# Tuning an antibody Fv against a DUF4160 domain-containing protein

The target, a DUF4160 domain-containing protein: MPTVLRVGGYRFFFYSMEGNEPSHIHVESGENVAKYWLEPVSLAMNDGFRSHELTKLRMLVIEHKNTFREAWDAHFGS

The starting Fv, numbered sequentially along each chain: VH: QVQLVQSGAEVKKPGASVKVSCKASGYTFLLYYMNWVRQAPGQGLEWIGWIFPEEGTTKYNEKFKGRVTMTRDTSISTAYMELSRLRSDDTAVYYCATLVFRGYEQIPYWGQGTLVTVSS VL: DIQMTQSPSSLSASVGDRVTITCKASQNILDFLAWFQQKPGKAPKALIYSATSLQSGVPSRFSGSGSGTDFTLTISSLQPEDFATYYCQQLFNSPFTFGQGTKLEIK

Every structure here is a computed model, and every binding outcome is a prediction rather than a measurement.

## 1. VH F52I and VL F32V

With VH F52I and VL F32V, the modelled interaction gets much weaker. In the starting design, VH F52 rests against target Y15, and VL F32 against target L43 and A44. Smaller, branched side chains plausibly cover these surfaces less well, but the mutant has no reliable pose to check. The starting design remains the incumbent.

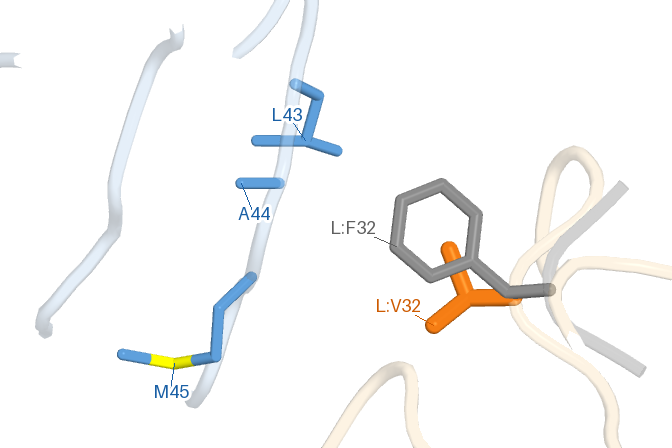
VL F32V near target L43, A44 and M45, with the old side chain gray, the new one orange and target residues blue. Dashes in these pictures mark polar contacts in a single prediction; the text goes by what most predictions agree on, which may be fewer bonds.

## 2. VH F101K and VL F96D

Combining VH F101K with VL F96D weakens the modelled interaction. The original rings touch target M45 and D47, respectively, and the new contacts are too uncertain to read. Lysine may suit the nonpolar methionine poorly, and aspartate may repel D47. Neither is kept.

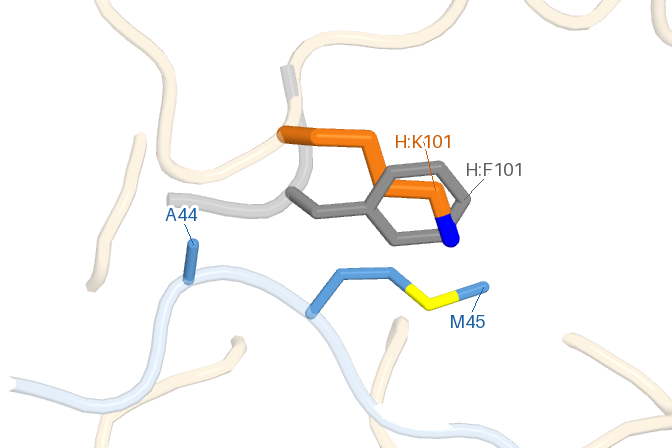
VH F101K beside target A44 and M45.

## 3. VH L31I and VH E54Y

VH L31I plus VH E54Y makes the modelled interaction stronger. In CDR-H1, I31 keeps leucine's contact with target M17 but drops the one with E18. In CDR-H2, Y54 meets target Y15 as the glutamate did, and a ring may be the better partner for another ring. Either replacement could be responsible, and both enter the incumbent.

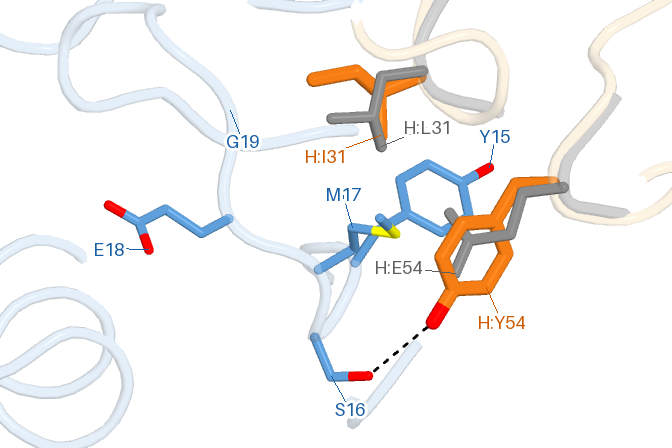
VH L31I and E54Y along target Y15 to G19.

## 4. VH Y33W and VH Y104M

After VH Y33W and VH Y104M, the modelled interaction is essentially unchanged. The larger W33 retains target M45 and also reaches K35, while position 104 in CDR-H3 trades target P22 for W37. Both may be tolerated, or their effects may cancel. The incumbent stays.

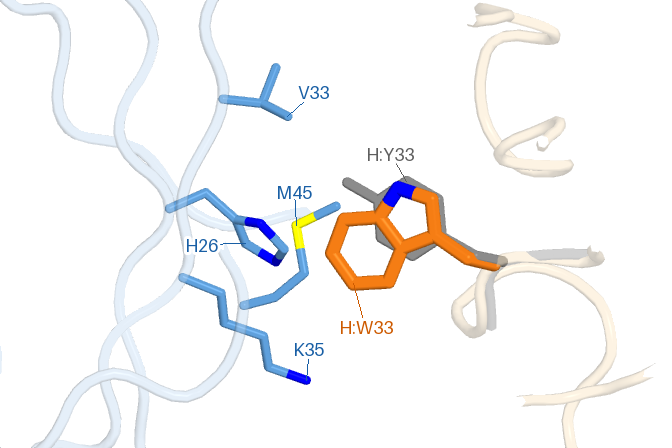
VH Y33W among target H26, V33, K35 and M45.

## 5. VH E55R and VH Y104K

VH E55R with VH Y104K leaves the modelled interaction about level. R55 preserves the contacts with target M1 and Y15 and forms a salt bridge to E28, but sits near the like charge of target R11, which may offset it. K104 keeps target P22 and adds W37. Neither is adopted.

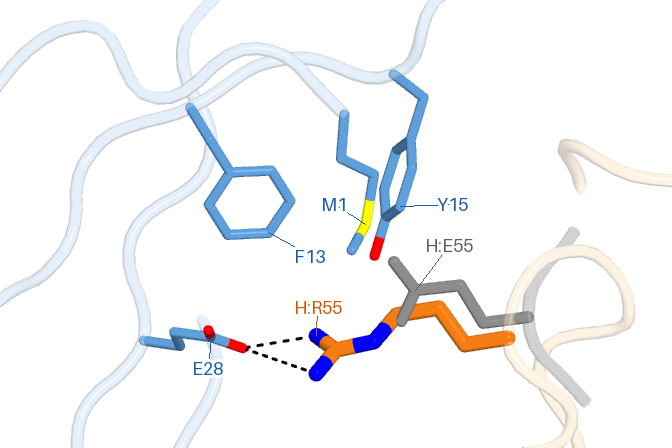
VH E55R with target M1, F13, Y15 and E28.

## 6. VH I31H and VH R102V

For VH I31H and VH R102V, the modelled interaction becomes far weaker. In the incumbent, I31 leans on target M17, while R102 hydrogen-bonds to the backbone of target L43, touches A44 and pairs with it backbone to backbone. Valine has no side-chain donor, a possible cause, though no dependable pose emerges. The mutant is dropped.

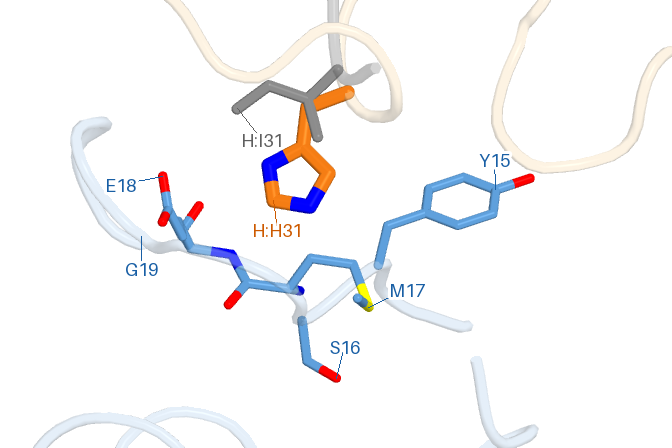
VH I31H next to target Y15 to G19.

## 7. VL F92H and VL S94R

Introducing VL F92H and VL S94R in CDR-L3 greatly weakens the modelled interaction. F92 normally lies against target L54 and hydrogen-bonds through its backbone to N46. S94 bonds to target D47 through both backbone and side chain. A more polar ring and a much longer side chain could each upset this fit, but the mutant's placement is uncertain. The incumbent stands.

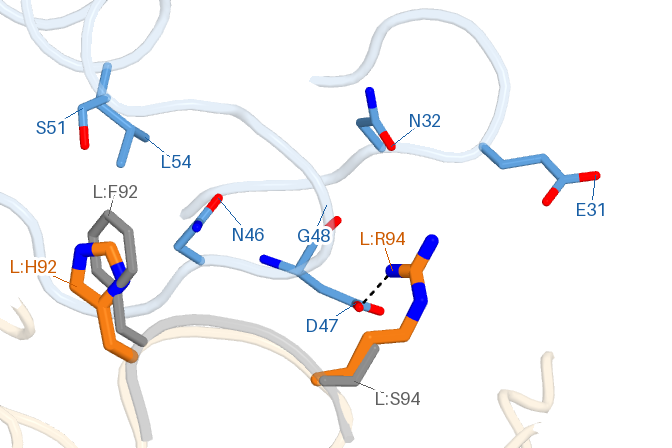
VL F92H and S94R around target N46, D47, G48, S51 and L54.

## 8. VH Y32I and VH R102F

VH Y32I and VH R102F give a much weaker modelled interaction, so both are discarded. I32 loses tyrosine's contact with target E21. F102 keeps the backbone pairing with target A44, but neither the packing there nor the bond to L43. VH K59 also loses its bond to the target D47 backbone. As in mutant 6, removing R102 is a suspect, but it never changes alone.

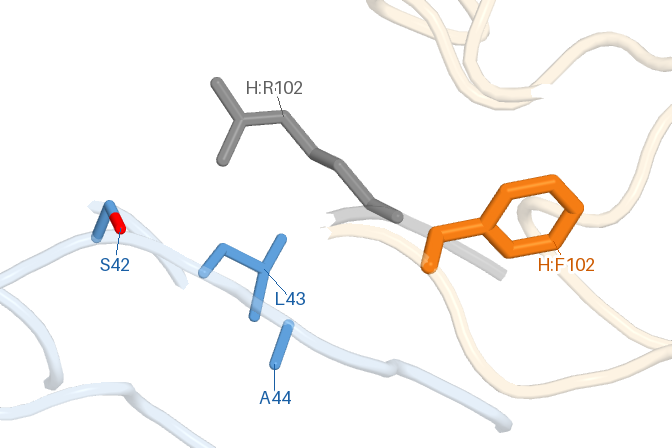
VH R102F facing target S42, L43 and A44.

## 9. VH Y54L and VL F92Y

With VH Y54L and VL F92Y, the modelled interaction turns far weaker. L54 in VH still touches target Y15, and VL Y92 still meets target N46 and L54, so the contacts do not explain the drop. Losing a ring at VH 54 or adding a polar group at VL 92 might matter. The incumbent is retained.

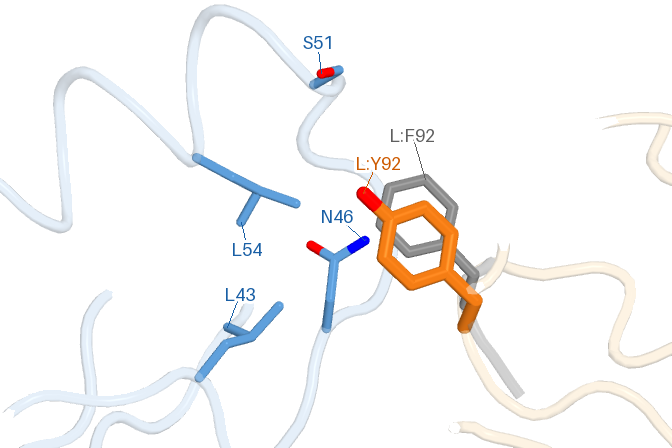
VL F92Y near target L43, N46, S51 and L54.

## 10. VH I31N and VL S94R

The modelled interaction gets weaker with VH I31N and VL S94R. N31 keeps target M17 and adds a bond to the E18 backbone. R94 replaces serine's hydrogen bonds with a salt bridge, packing and a bond to the backbone of target D47. However, VH K59 loses its salt bridge and hydrogen bond to D47, and VL F96 loses touch with it. Arginine seems to displace existing partners. The mutant is set aside.

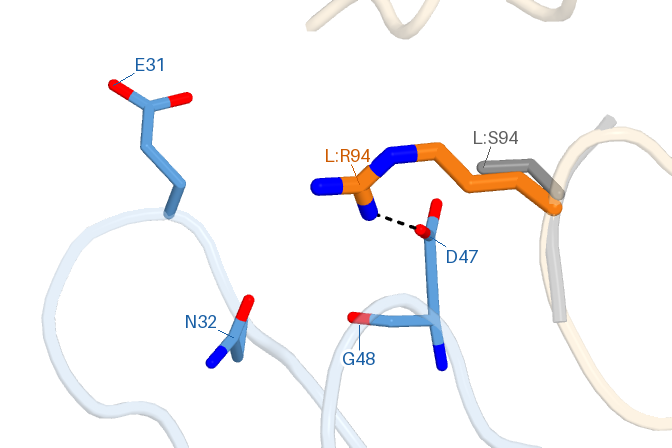
VL S94R among target E31, N32, D47 and G48.

## 11. VH Y33F and VL S94Y

Pairing VH Y33F with VL S94Y leaves the modelled interaction much weaker, and neither is kept. F33 removes the hydroxyl from a ring that sits on target M45, while Y94 puts a bulky ring where serine bonds to target D47. The pose is unreliable, but crowding at VL 94 would fit both arginine mutants too.

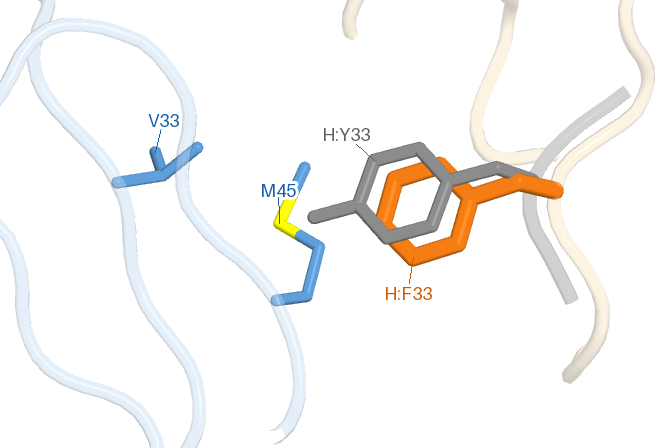
VH Y33F near target V33 and M45, with the mutant laid onto the earlier design's pose.

## 12. VH V100I and VH Y104R

VH V100I together with VH Y104R strengthens the modelled interaction. Position 100 has no consistent target contact before or after, so any effect is probably indirect. Position 104 leaves target P22 to lie on W37, hydrogen-bonding to S42 and the backbones of E39 and P40.

Other contacts shift too. VH F101 moves from target M45 to E21 and W37, and VH Y32 gains a bond to E21. VH K59 and R102 lose their bonds to the target D47 and L43 backbones, respectively. The gain may reflect this wider resettling, and the mutant becomes the incumbent.

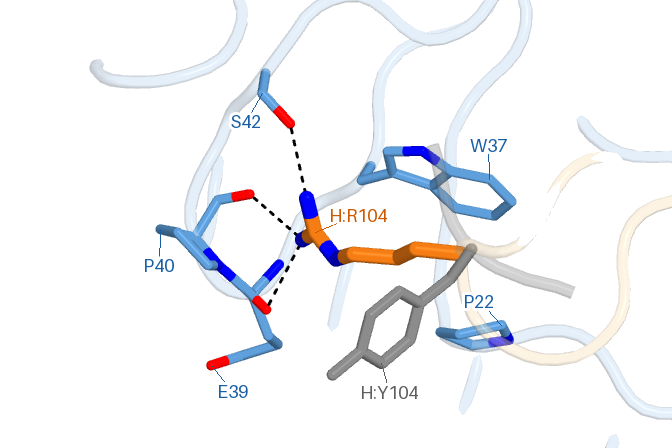
VH Y104R with target P22, W37, E39, P40 and S42.

## 13. VH R104K and VH Q106F

On making VH R104K and VH Q106F, the modelled interaction weakens. K104 holds target W37 and the E39 backbone but gives up P40 and S42. F106, like glutamine, only grazes target A44. Lysine may be a poorer fit, or the new ring may disturb the loop. The incumbent is unchanged.

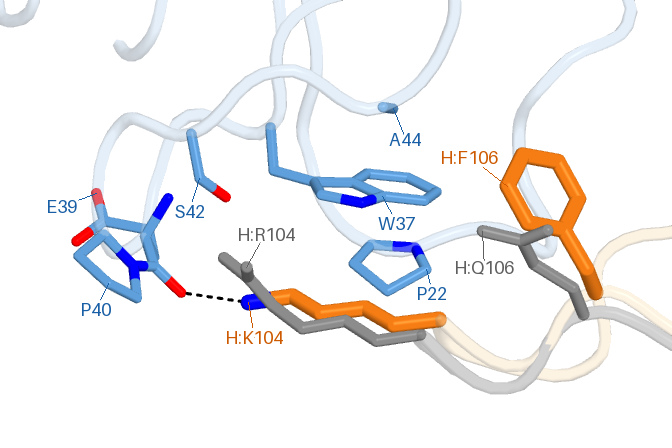
VH R104K and Q106F near target W37, E39, P40, S42 and A44.

## 14. VH W50Y and VH R104M

VH W50Y and VH R104M yield a stronger modelled interaction and are both carried forward. Y50 keeps tryptophan's hydrogen bond to target D47 and adds packing against it, while VH K59 stops packing there. M104 retains only target W37. Arginine's hydrogen bonds therefore look dispensable, at least alongside Y50, and a flexible chain against W37 may be enough.

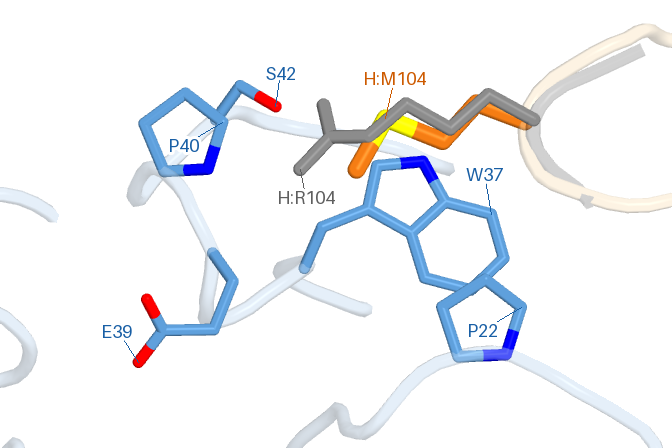
VH R104M beside target P22, W37, E39, P40 and S42.

## 15. VH E55R and VH F101Y

With VH E55R and VH F101Y, the modelled interaction weakens sharply. R55 keeps target M1, adds Y15 and again sits between E28 and R11. Y101 keeps target W37 but swaps E21 and A44 for K35 and M45. VH L99 and R102 gain contacts, while VL F32 loses target A44 and VH K59 loses the E31 backbone. Since mutant 5 accommodates R55, the added hydroxyl is the likelier cause, though the backgrounds differ. The incumbent stays.

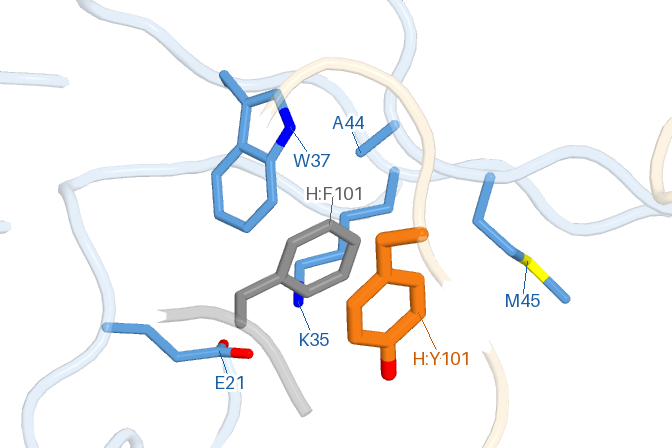
VH F101Y among target E21, K35, W37, A44 and M45, with the old binder laid onto the new pose.

## 16. VH L30P and VL F96M

VH L30P plus VL F96M produces a weaker modelled interaction, and neither is retained. The positions still touch target M17 and D47, respectively. Elsewhere, VH R102 regains its bond to the target L43 backbone, but VH F101 comes away from W37 and A44. Proline's rigidity or the lost ring may shift the loops.

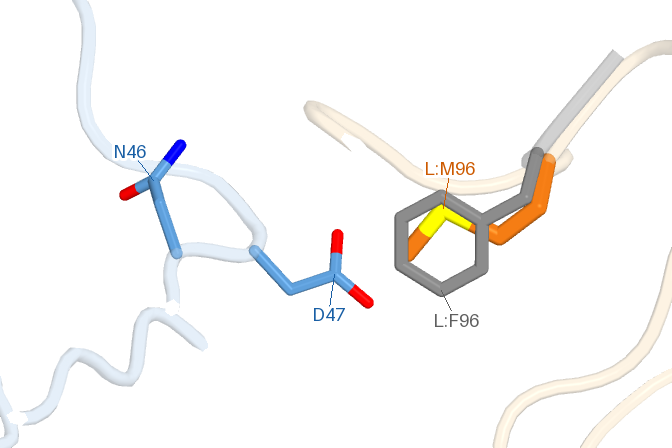
VL F96M next to target N46 and D47.

## What the predictions favor

The best design is mutant 14, carrying VH L31I, W50Y, E54Y, V100I and Y104M with VL unchanged. Its modelled interaction is much stronger than the starting design's, and its predicted pose is confident.

Its sequence: VH: QVQLVQSGAEVKKPGASVKVSCKASGYTFLIYYMNWVRQAPGQGLEWIGYIFPYEGTTKYNEKFKGRVTMTRDTSISTAYMELSRLRSDDTAVYYCATLIFRGMEQIPYWGQGTLVTVSS VL: DIQMTQSPSSLSASVGDRVTITCKASQNILDFLAWFQQKPGKAPKALIYSATSLQSGVPSRFSGSGSGTDFTLTISSLQPEDFATYYCQQLFNSPFTFGQGTKLEIK

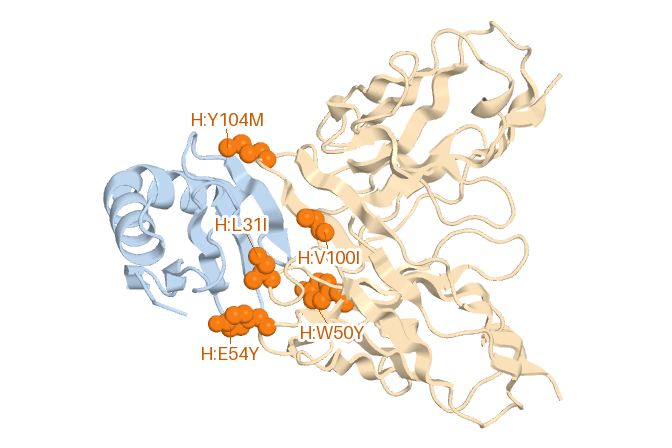
The whole final complex, with the target pale blue, the binder pale orange and side chains that differ from the start as orange spheres.

Replacements always come in pairs, so preferences at single positions are inferences. Around target D47, the predictions favor a shared grip: tyrosine at VH 50, lysine at VH 59, a small hydrogen-bonding serine at VL 94 and phenylalanine at VL 96. VL N93 bonds to nearby target N46 and G48.

Elsewhere they favor mostly aromatic and nonpolar side chains. VH F52 and Y54 cover target Y15, VH L30 and I31 meet M17 and E18, and VH Y32 bonds to E21. VH Y33 and VL F32 cover the L43 to M45 strand, VL F92 meets target L54, and VH F101 and M104 share W37. VH 104 tolerates the most variety.

The models argue against bulk at VL 94, polar groups at VL 92 or VH 101, giving up the interface rings at VH 52, VH 54, VL 32 and VL 96, and removing VH R102. They also caution against chasing salt bridges, since those added to target E28 and D47 come with no predicted gain.